# A minibinder for the CdiI immunity protein domain-containing protein from Catenulispora sp.

Target sequence: MNDTLSKFIGLYLRYELADDYIGNDRTAKAFDDANDGALKAGFEHLLATRELTREAYLELTDVEFPTEDALYEYLQAAYSYMYEGSGTWPALPADI

Starting binder: SAEEILDLINRMVDFILDIFDEYLRLRRALRRRLRENPDDPNAEYLYEALNALDDDVKPEQKKLISLLDALFELYVAIARARR

The two are predicted to dock like this:
Amino acid sequence: MNDTLSKFIGLYLRYELADDYIGNDRTAKAFDDANDGALKAGFEHLLATRELTREAYLELTDVEFPTEDALYEYLQAAYSYMYEGSGTWPALPADI
Amino acid sequence: SAEEILDLINRMVDFILDIFDEYLRLRRALRRRLRENPDDPNAEYLYEALNALDDDVKPEQKKLISLLDALFELYVAIARARR
């Protein structure tokens, strides 16, 4: 997983901030513009490979998903919102 | 210059992540203590401390993120103007 995506996850997708990110959707564009599209490329690679485990994601964010599929549904929804203009910003799992 | 702003952004990202990691370690320690000691006579106090920690830290985290976002937007604006 590339460093740009790792930093984005640790800054914006952490448990205390992820549900608030919806108000800063232009931030991903500015982040990518400053990093030559590395954020978008990193997301696409991660979604294709699923190389980040639930345990590694928990280590970065303190967010615990019930399954690997739930994690990647969340990440896919985030990508679709940020880069495809589709859907709504995904909510973190209930009960954590 | 745009290069100077990008350098500042990179330093600020690392600084903010270090701050967030300290908060995360404290939060994890509190949560672990509650899980390992469910009959702790201080359990209500520890839950209140955990909630207070989250409530007090979150606005400050949002301020740091807002500053970082503003720096990113400034970089983009300056980089476009130089082209």

All structures and binding outcomes here are computed predictions rather than measurements.

## Along both binder helices

Problem 1. The binder's Phe20 rests against target Leu11 and Arg14, with a backbone hydrogen bond to Arg14. Does F20E hurt or help binding?

Solution. It is predicted to hurt. Glu20 still touches Arg14 but loses Leu11 and sits near target Glu16, probably trading hydrophobic contact for charge repulsion.

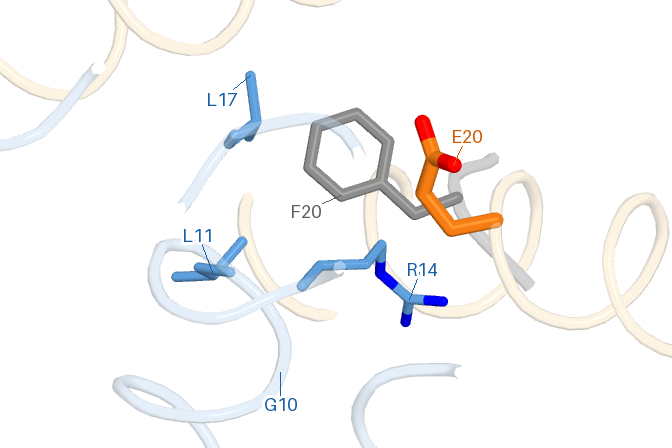
F20E, with the old side chain gray, the new one orange, and target Leu11, Arg14 and Leu17 blue. Dashes in these pictures mark polar contacts in a single prediction; the description keeps to bonds found in a majority of the models.

Problem 2. Binder Tyr75 leans on target Ala34. Does Y75A make binding better?

Solution. No, predicted binding is worse. Ala75 makes no lasting contact, so a methyl group seems too short to replace the ring.

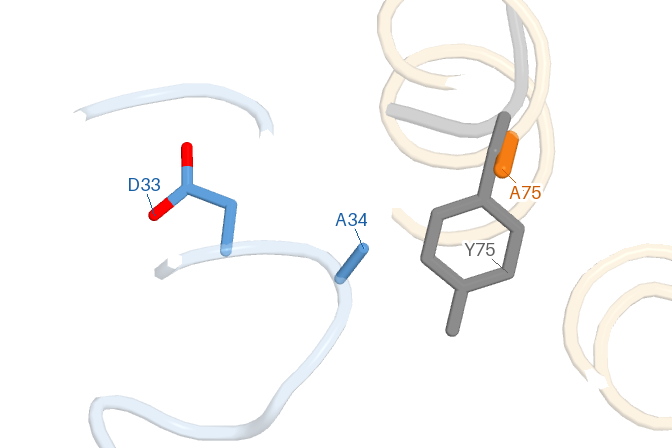
Y75A beside target Asp33 and Ala34.

Problem 3. Binder Lys62 forms a salt bridge with target Asp20. Is the binder improved by K62Q?

Solution. It appears not; the prediction hardly moves. Gln62 only grazes target Leu17 and Asp20. The bridge may be dispensable because binder Lys58 also pairs with Asp20.

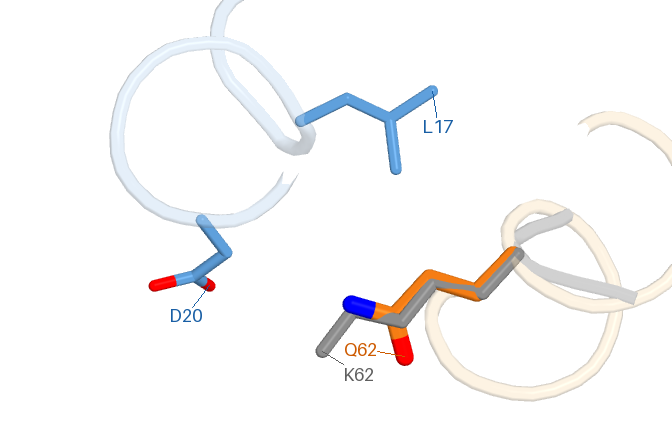
K62Q beside target Leu17 and Asp20.

Problem 4. Binder Asn51 has no stable contact with the target. What is the predicted effect of N51R?

Solution. None. Arg51 finds no partner either, which probably explains the similar result.

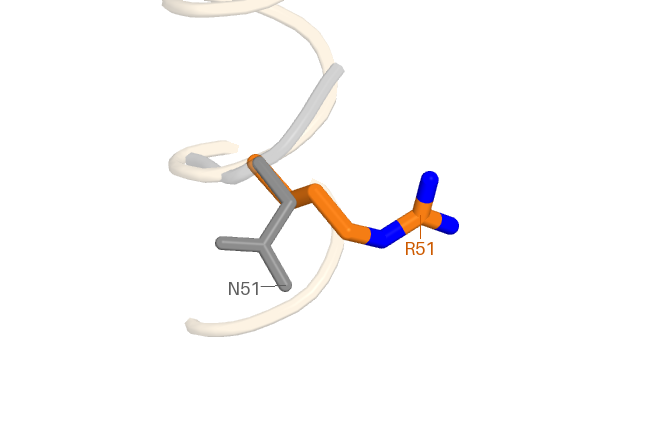
N51R, with no target residue near enough to draw.

Problem 5. Binder Glu73 forms a salt bridge with target Arg26. Does binding get worse or better with E73P?

Solution. Worse, the model suggests. Pro73 loses touch with the target, and binder Arg80 loses its bridge to target Asp33. Proline lacks a backbone amide hydrogen and may distort the second helix.

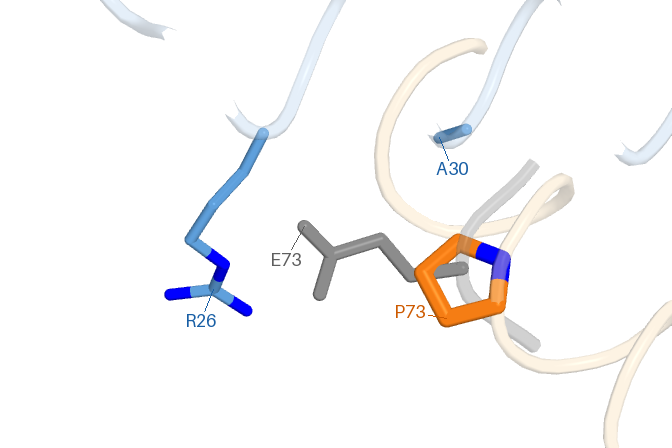
E73P beside target Arg26 and Ala30.

## The first helix near target Asp62 and Glu16

Problem 6. Binder Leu24 lies against target Asp62. How is binding affected by L24Q?

Solution. Positively, by prediction, so the swap enters the parent sequence, the best design so far, on which each round builds. Gln24 also lies against Asp62. The contacts do not explain the gain, though an amide may suit this charged neighborhood.

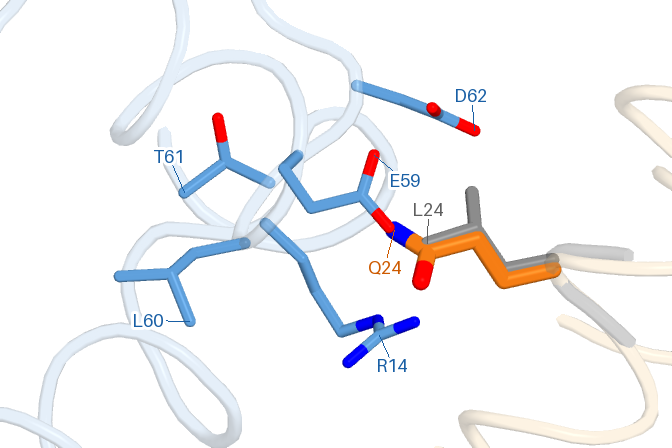
L24Q among target Arg14, Glu59 and Asp62.

Problem 7. Binder Gln24 now touches target Asp62. Does Q24Y hurt or help?

Solution. It hurts badly in the prediction. The complex cannot be modelled reliably, so the new contacts are unknown; the ring may be too bulky here.

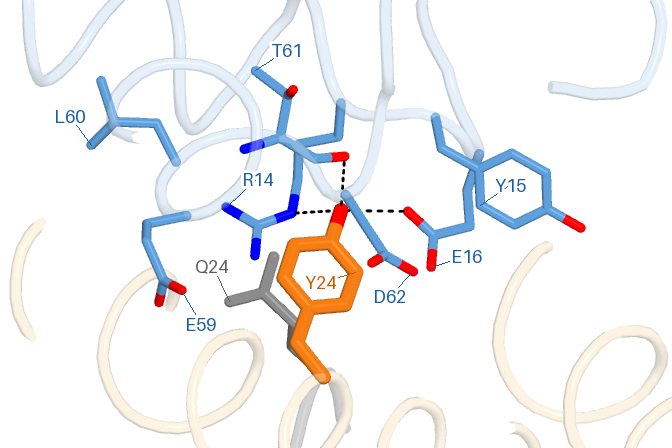
Q24Y among target Arg14, Tyr15, Glu59 and Asp62.

Problem 8. Binder Tyr23 rests on target Glu16. Does Y23W make binding better?

Solution. No, predicted binding stays about the same. Trp23 holds no steady contact, while binder Gln24 gains a hydrogen bond to target Arg14. The lost packing may be minor, or offset by that bond.

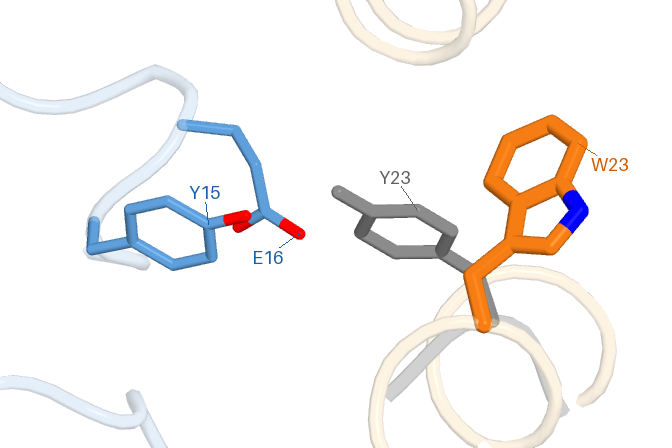
Y23W beside target Tyr15 and Glu16.

## The central patch and its flanks

Problem 9. Binder Ile16 touches target Leu11, binder Asp69 hydrogen-bonds to target Tyr12 and Thr27, and binder Phe72 covers target Ala30, Phe31 and Ala34. Is the binder improved by I16L+D69M+F72A?

Solution. It appears not; predicted binding worsens. Leu16 only brushes Leu11, Met69 touches Thr27 without hydrogen bonding, and Ala72 scarcely reaches Ala30. Thinner packing and lost bonds are plausible causes, but no single swap can be blamed.

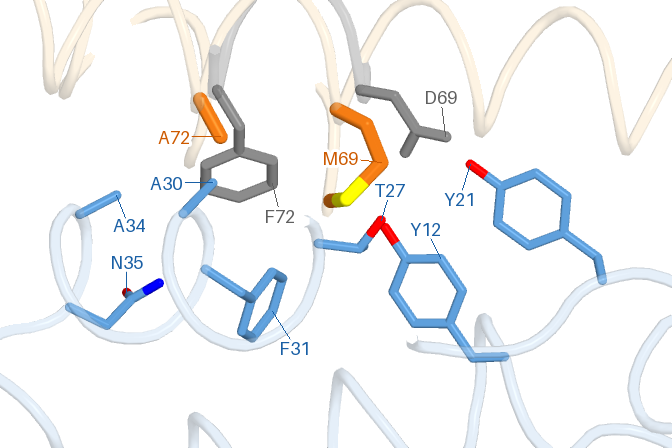
D69M and F72A facing target Tyr12, Thr27, Ala30 and Phe31.

Problem 10. In the parent sequence, binder Asp54 has no lasting target contact. What is the predicted effect of D54F?

Solution. Improvement, and the swap is kept. Phe54 settles against target Tyr15 and Glu16. It probably helps by burying surface and removing a negative charge near Glu16.

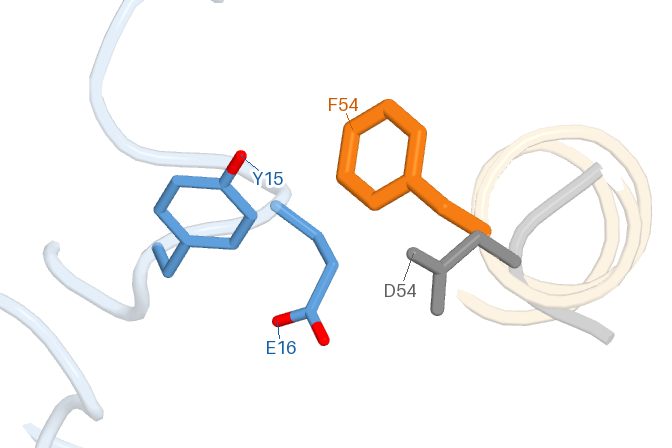
D54F beside target Tyr15 and Glu16.

Problem 11. Binder Ile65 nestles among target Leu11, Tyr12, Leu17, Asn24 and Thr27. Does binding get worse or better with I65V?

Solution. Most likely neither, according to the model. Val65 retains only Tyr12, and the contacts do not explain why this costs so little.

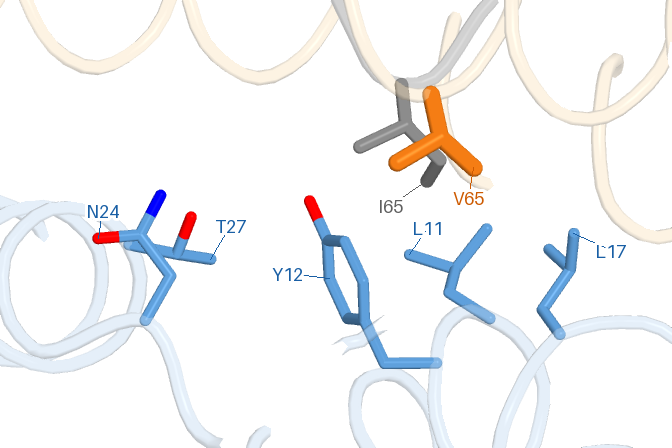
I65V among target Leu11, Tyr12, Leu17 and Thr27.

Problem 12. Binder Asp69 currently hydrogen-bonds to target Thr27, while binder Leu34 and Val76 lack steady target partners. How is binding affected by L34I+D69N+V76S?

Solution. Positively, in the prediction, and all three swaps carry forward. Asn69 hydrogen-bonds to target Tyr12, Ser76 touches target Ala30 and hydrogen-bonds to target Asp33, and Ile34 remains unengaged. The new polar contacts may be responsible, but this round cannot separate the swaps.

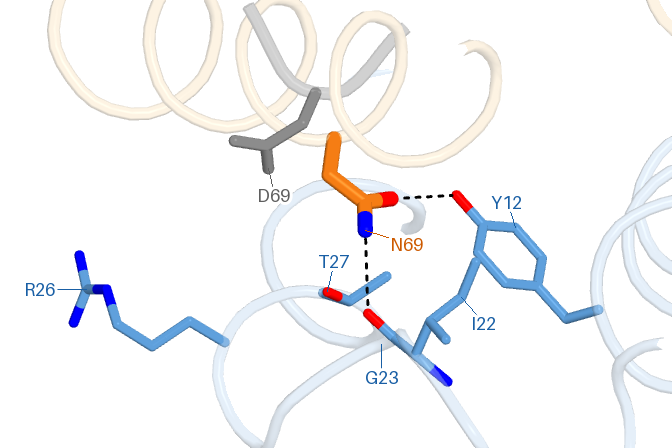
D69N among target Tyr12, Ile22 and Thr27.

Problem 13. Binder Gln24 now hydrogen-bonds to the target's Arg14 and Glu59 backbone, besides touching Asp62. Does Q24L hurt or help?

Solution. It is predicted to hurt. Leu24 keeps the Asp62 contact, but its side chain cannot hydrogen-bond. Together with round 6, this suggests that glutamine's amide matters.

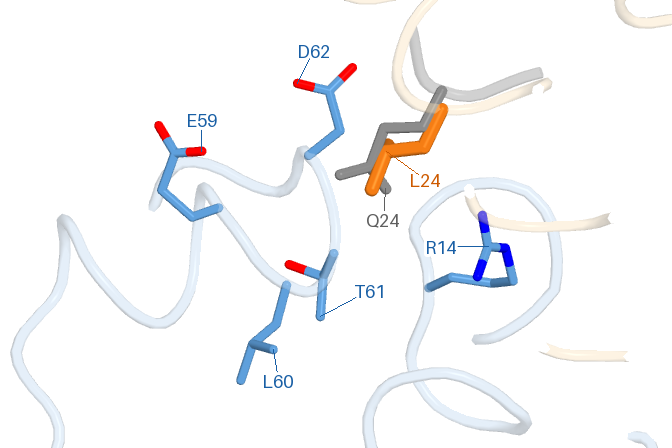
Q24L among target Arg14, Glu59 and Asp62.

## The second helix against target Arg26 to Asp36

Problem 14. Binder Glu73 still pairs with target Arg26. Does E73S make binding better?

Solution. No, modelled binding stays about the same, although Ser73 merely skims target Ala30. The salt bridge seems expendable, which points to proline's backbone effects as the trouble in round 5.

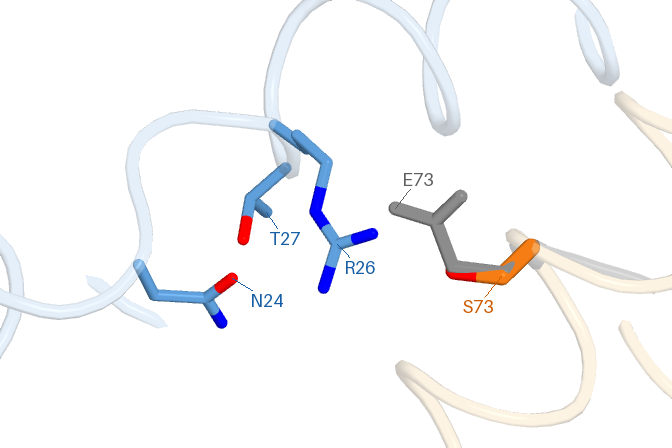
E73S beside target Asn24, Arg26 and Thr27.

Problem 15. Binder Phe72 sits against target Ala30, Phe31 and Ala34. Is the binder improved by F72L?

Solution. It appears so in the model, and the swap joins the parent sequence. Leu72 keeps Ala30 and Phe31, and binder Arg80 gains packing against target Lys29. Leucine may fit more comfortably than the ring while offering reach that alanine lacks.

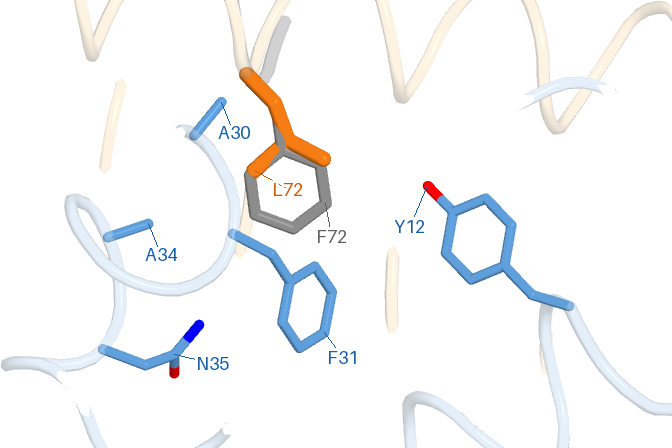
F72L facing target Ala30, Phe31 and Ala34.

Problem 16. Binder Ala79 makes no persistent target contact. What is the predicted effect of A79K?

Solution. None. Lys79 forms a salt bridge with target Asp36 and hydrogen-bonds to the backbone of target Asp33. These may only repay the cost of displacing water and restraining a flexible side chain.

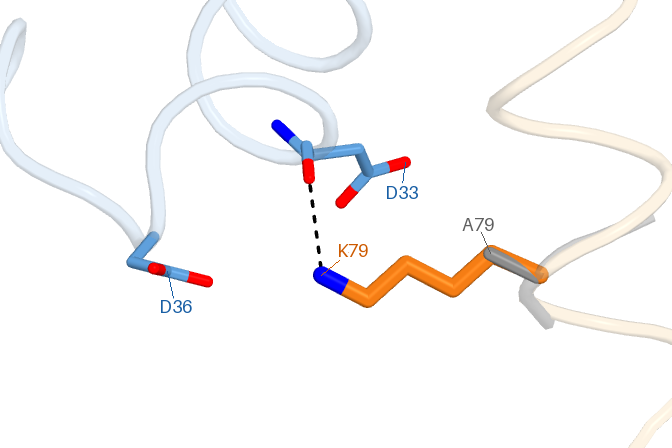
A79K beside target Asp33 and Asp36.

Problem 17. Binder Ser76 touches target Ala30 and hydrogen-bonds to target Asp33. Does binding get worse or better with S76P?

Solution. Worse, the model suggests. Pro76 still meets Asp33 but loses the hydrogen bond and the Ala30 contact. It probably strains the helix too.

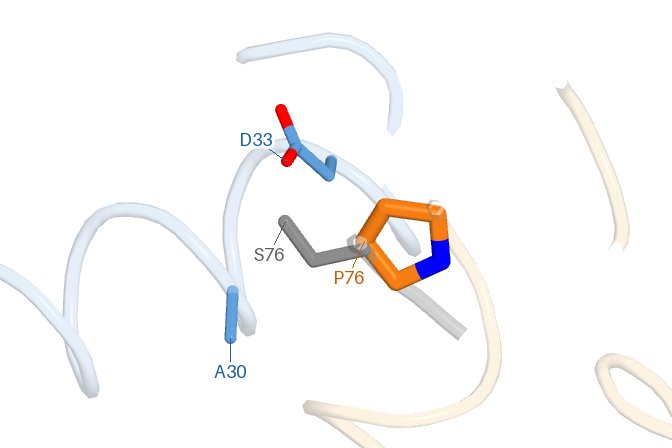
S76P beside target Ala30 and Asp33.

## Around target Lys7, Asp62 and Asp20

Problem 18. Binder Val13 touches target Lys7 and Leu11. Binder Arg27 lies against target Tyr15 and pairs with target Asp62, while binder Lys63 has no steady partner. How is binding affected by V13I+R27E+K63A?

Solution. Negatively, by prediction. Ile13 adds contact with target Phe31, Ala63 stays unengaged, and Glu27 puts a negative charge beside Asp62. That reversal is the likeliest cause, though it is not tested alone.

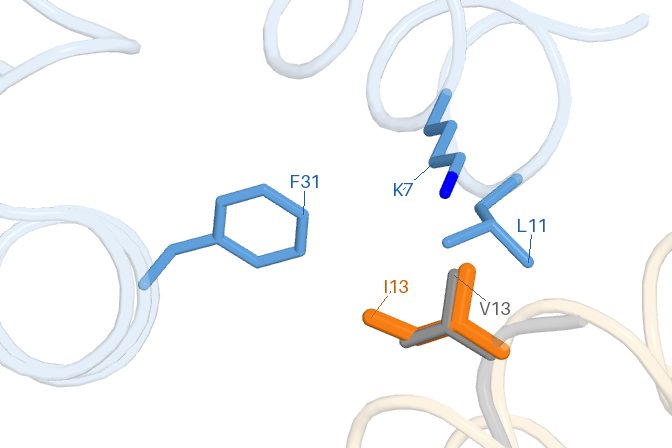
V13I among target Lys7, Leu11 and Phe31.

Problem 19. Binder Lys62 now touches target Ile22 as well as bridging to target Asp20. Does K62Q hurt or help in this parent sequence?

Solution. Neither, in the prediction. Gln62 makes only glancing contact with target Leu17, Asp20 and Ile22. As in round 3, the bridge seems to add little.

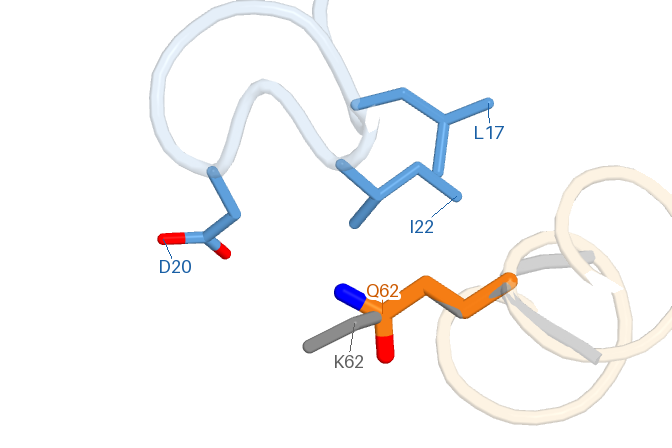
K62Q beside target Leu17, Asp20 and Ile22.

## The whole interface

The best design comes from round 15. It carries L24Q+L34I+D54F+D69N+F72L+V76S and is predicted to bind far better than the starting binder, with a confidently modelled interface.

Final binder: SAEEILDLINRMVDFILDIFDEYQRLRRALRRRIRENPDDPNAEYLYEALNALFDDVKPEQKKLISLLNALLELYSAIARARR

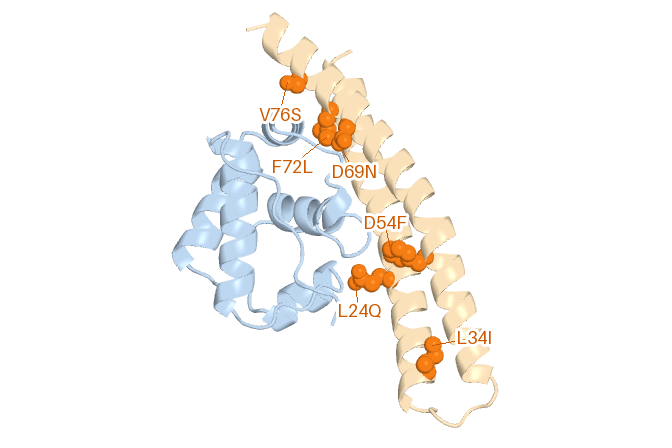
The final complex, with the target pale blue, the binder pale orange, and side chains that differ from the start as orange spheres.

The predictions favor a hydrophobic center, with binder Val13, Ile16, Leu17, Phe20, Ile65 and Leu68 around target Leu11. To one side, they favor binder Phe54 against target Tyr15 and Glu16. To the other, they favor a medium-sized hydrophobic residue, binder Leu72, on target Ala30 and Phe31, and the reach of binder Tyr75 toward target Ala34.

Around this center they favor matched polar groups: binder Gln24 between the target's Arg14 and Glu59 backbone, and binder Arg27 and Arg28 by target Asp62. Binder Asn69 and Ser76 offer hydrogen bonds to target Tyr12 and Asp33, though their predicted benefit is seen only in a combined change. Salt bridges from binder positions 62, 73 and 79 appear optional.

In the binder, the predictions argue against glutamate at 20 and probably 27, leucine or especially tyrosine at 24, alanine at 75, and proline within the helix at 73 or 76.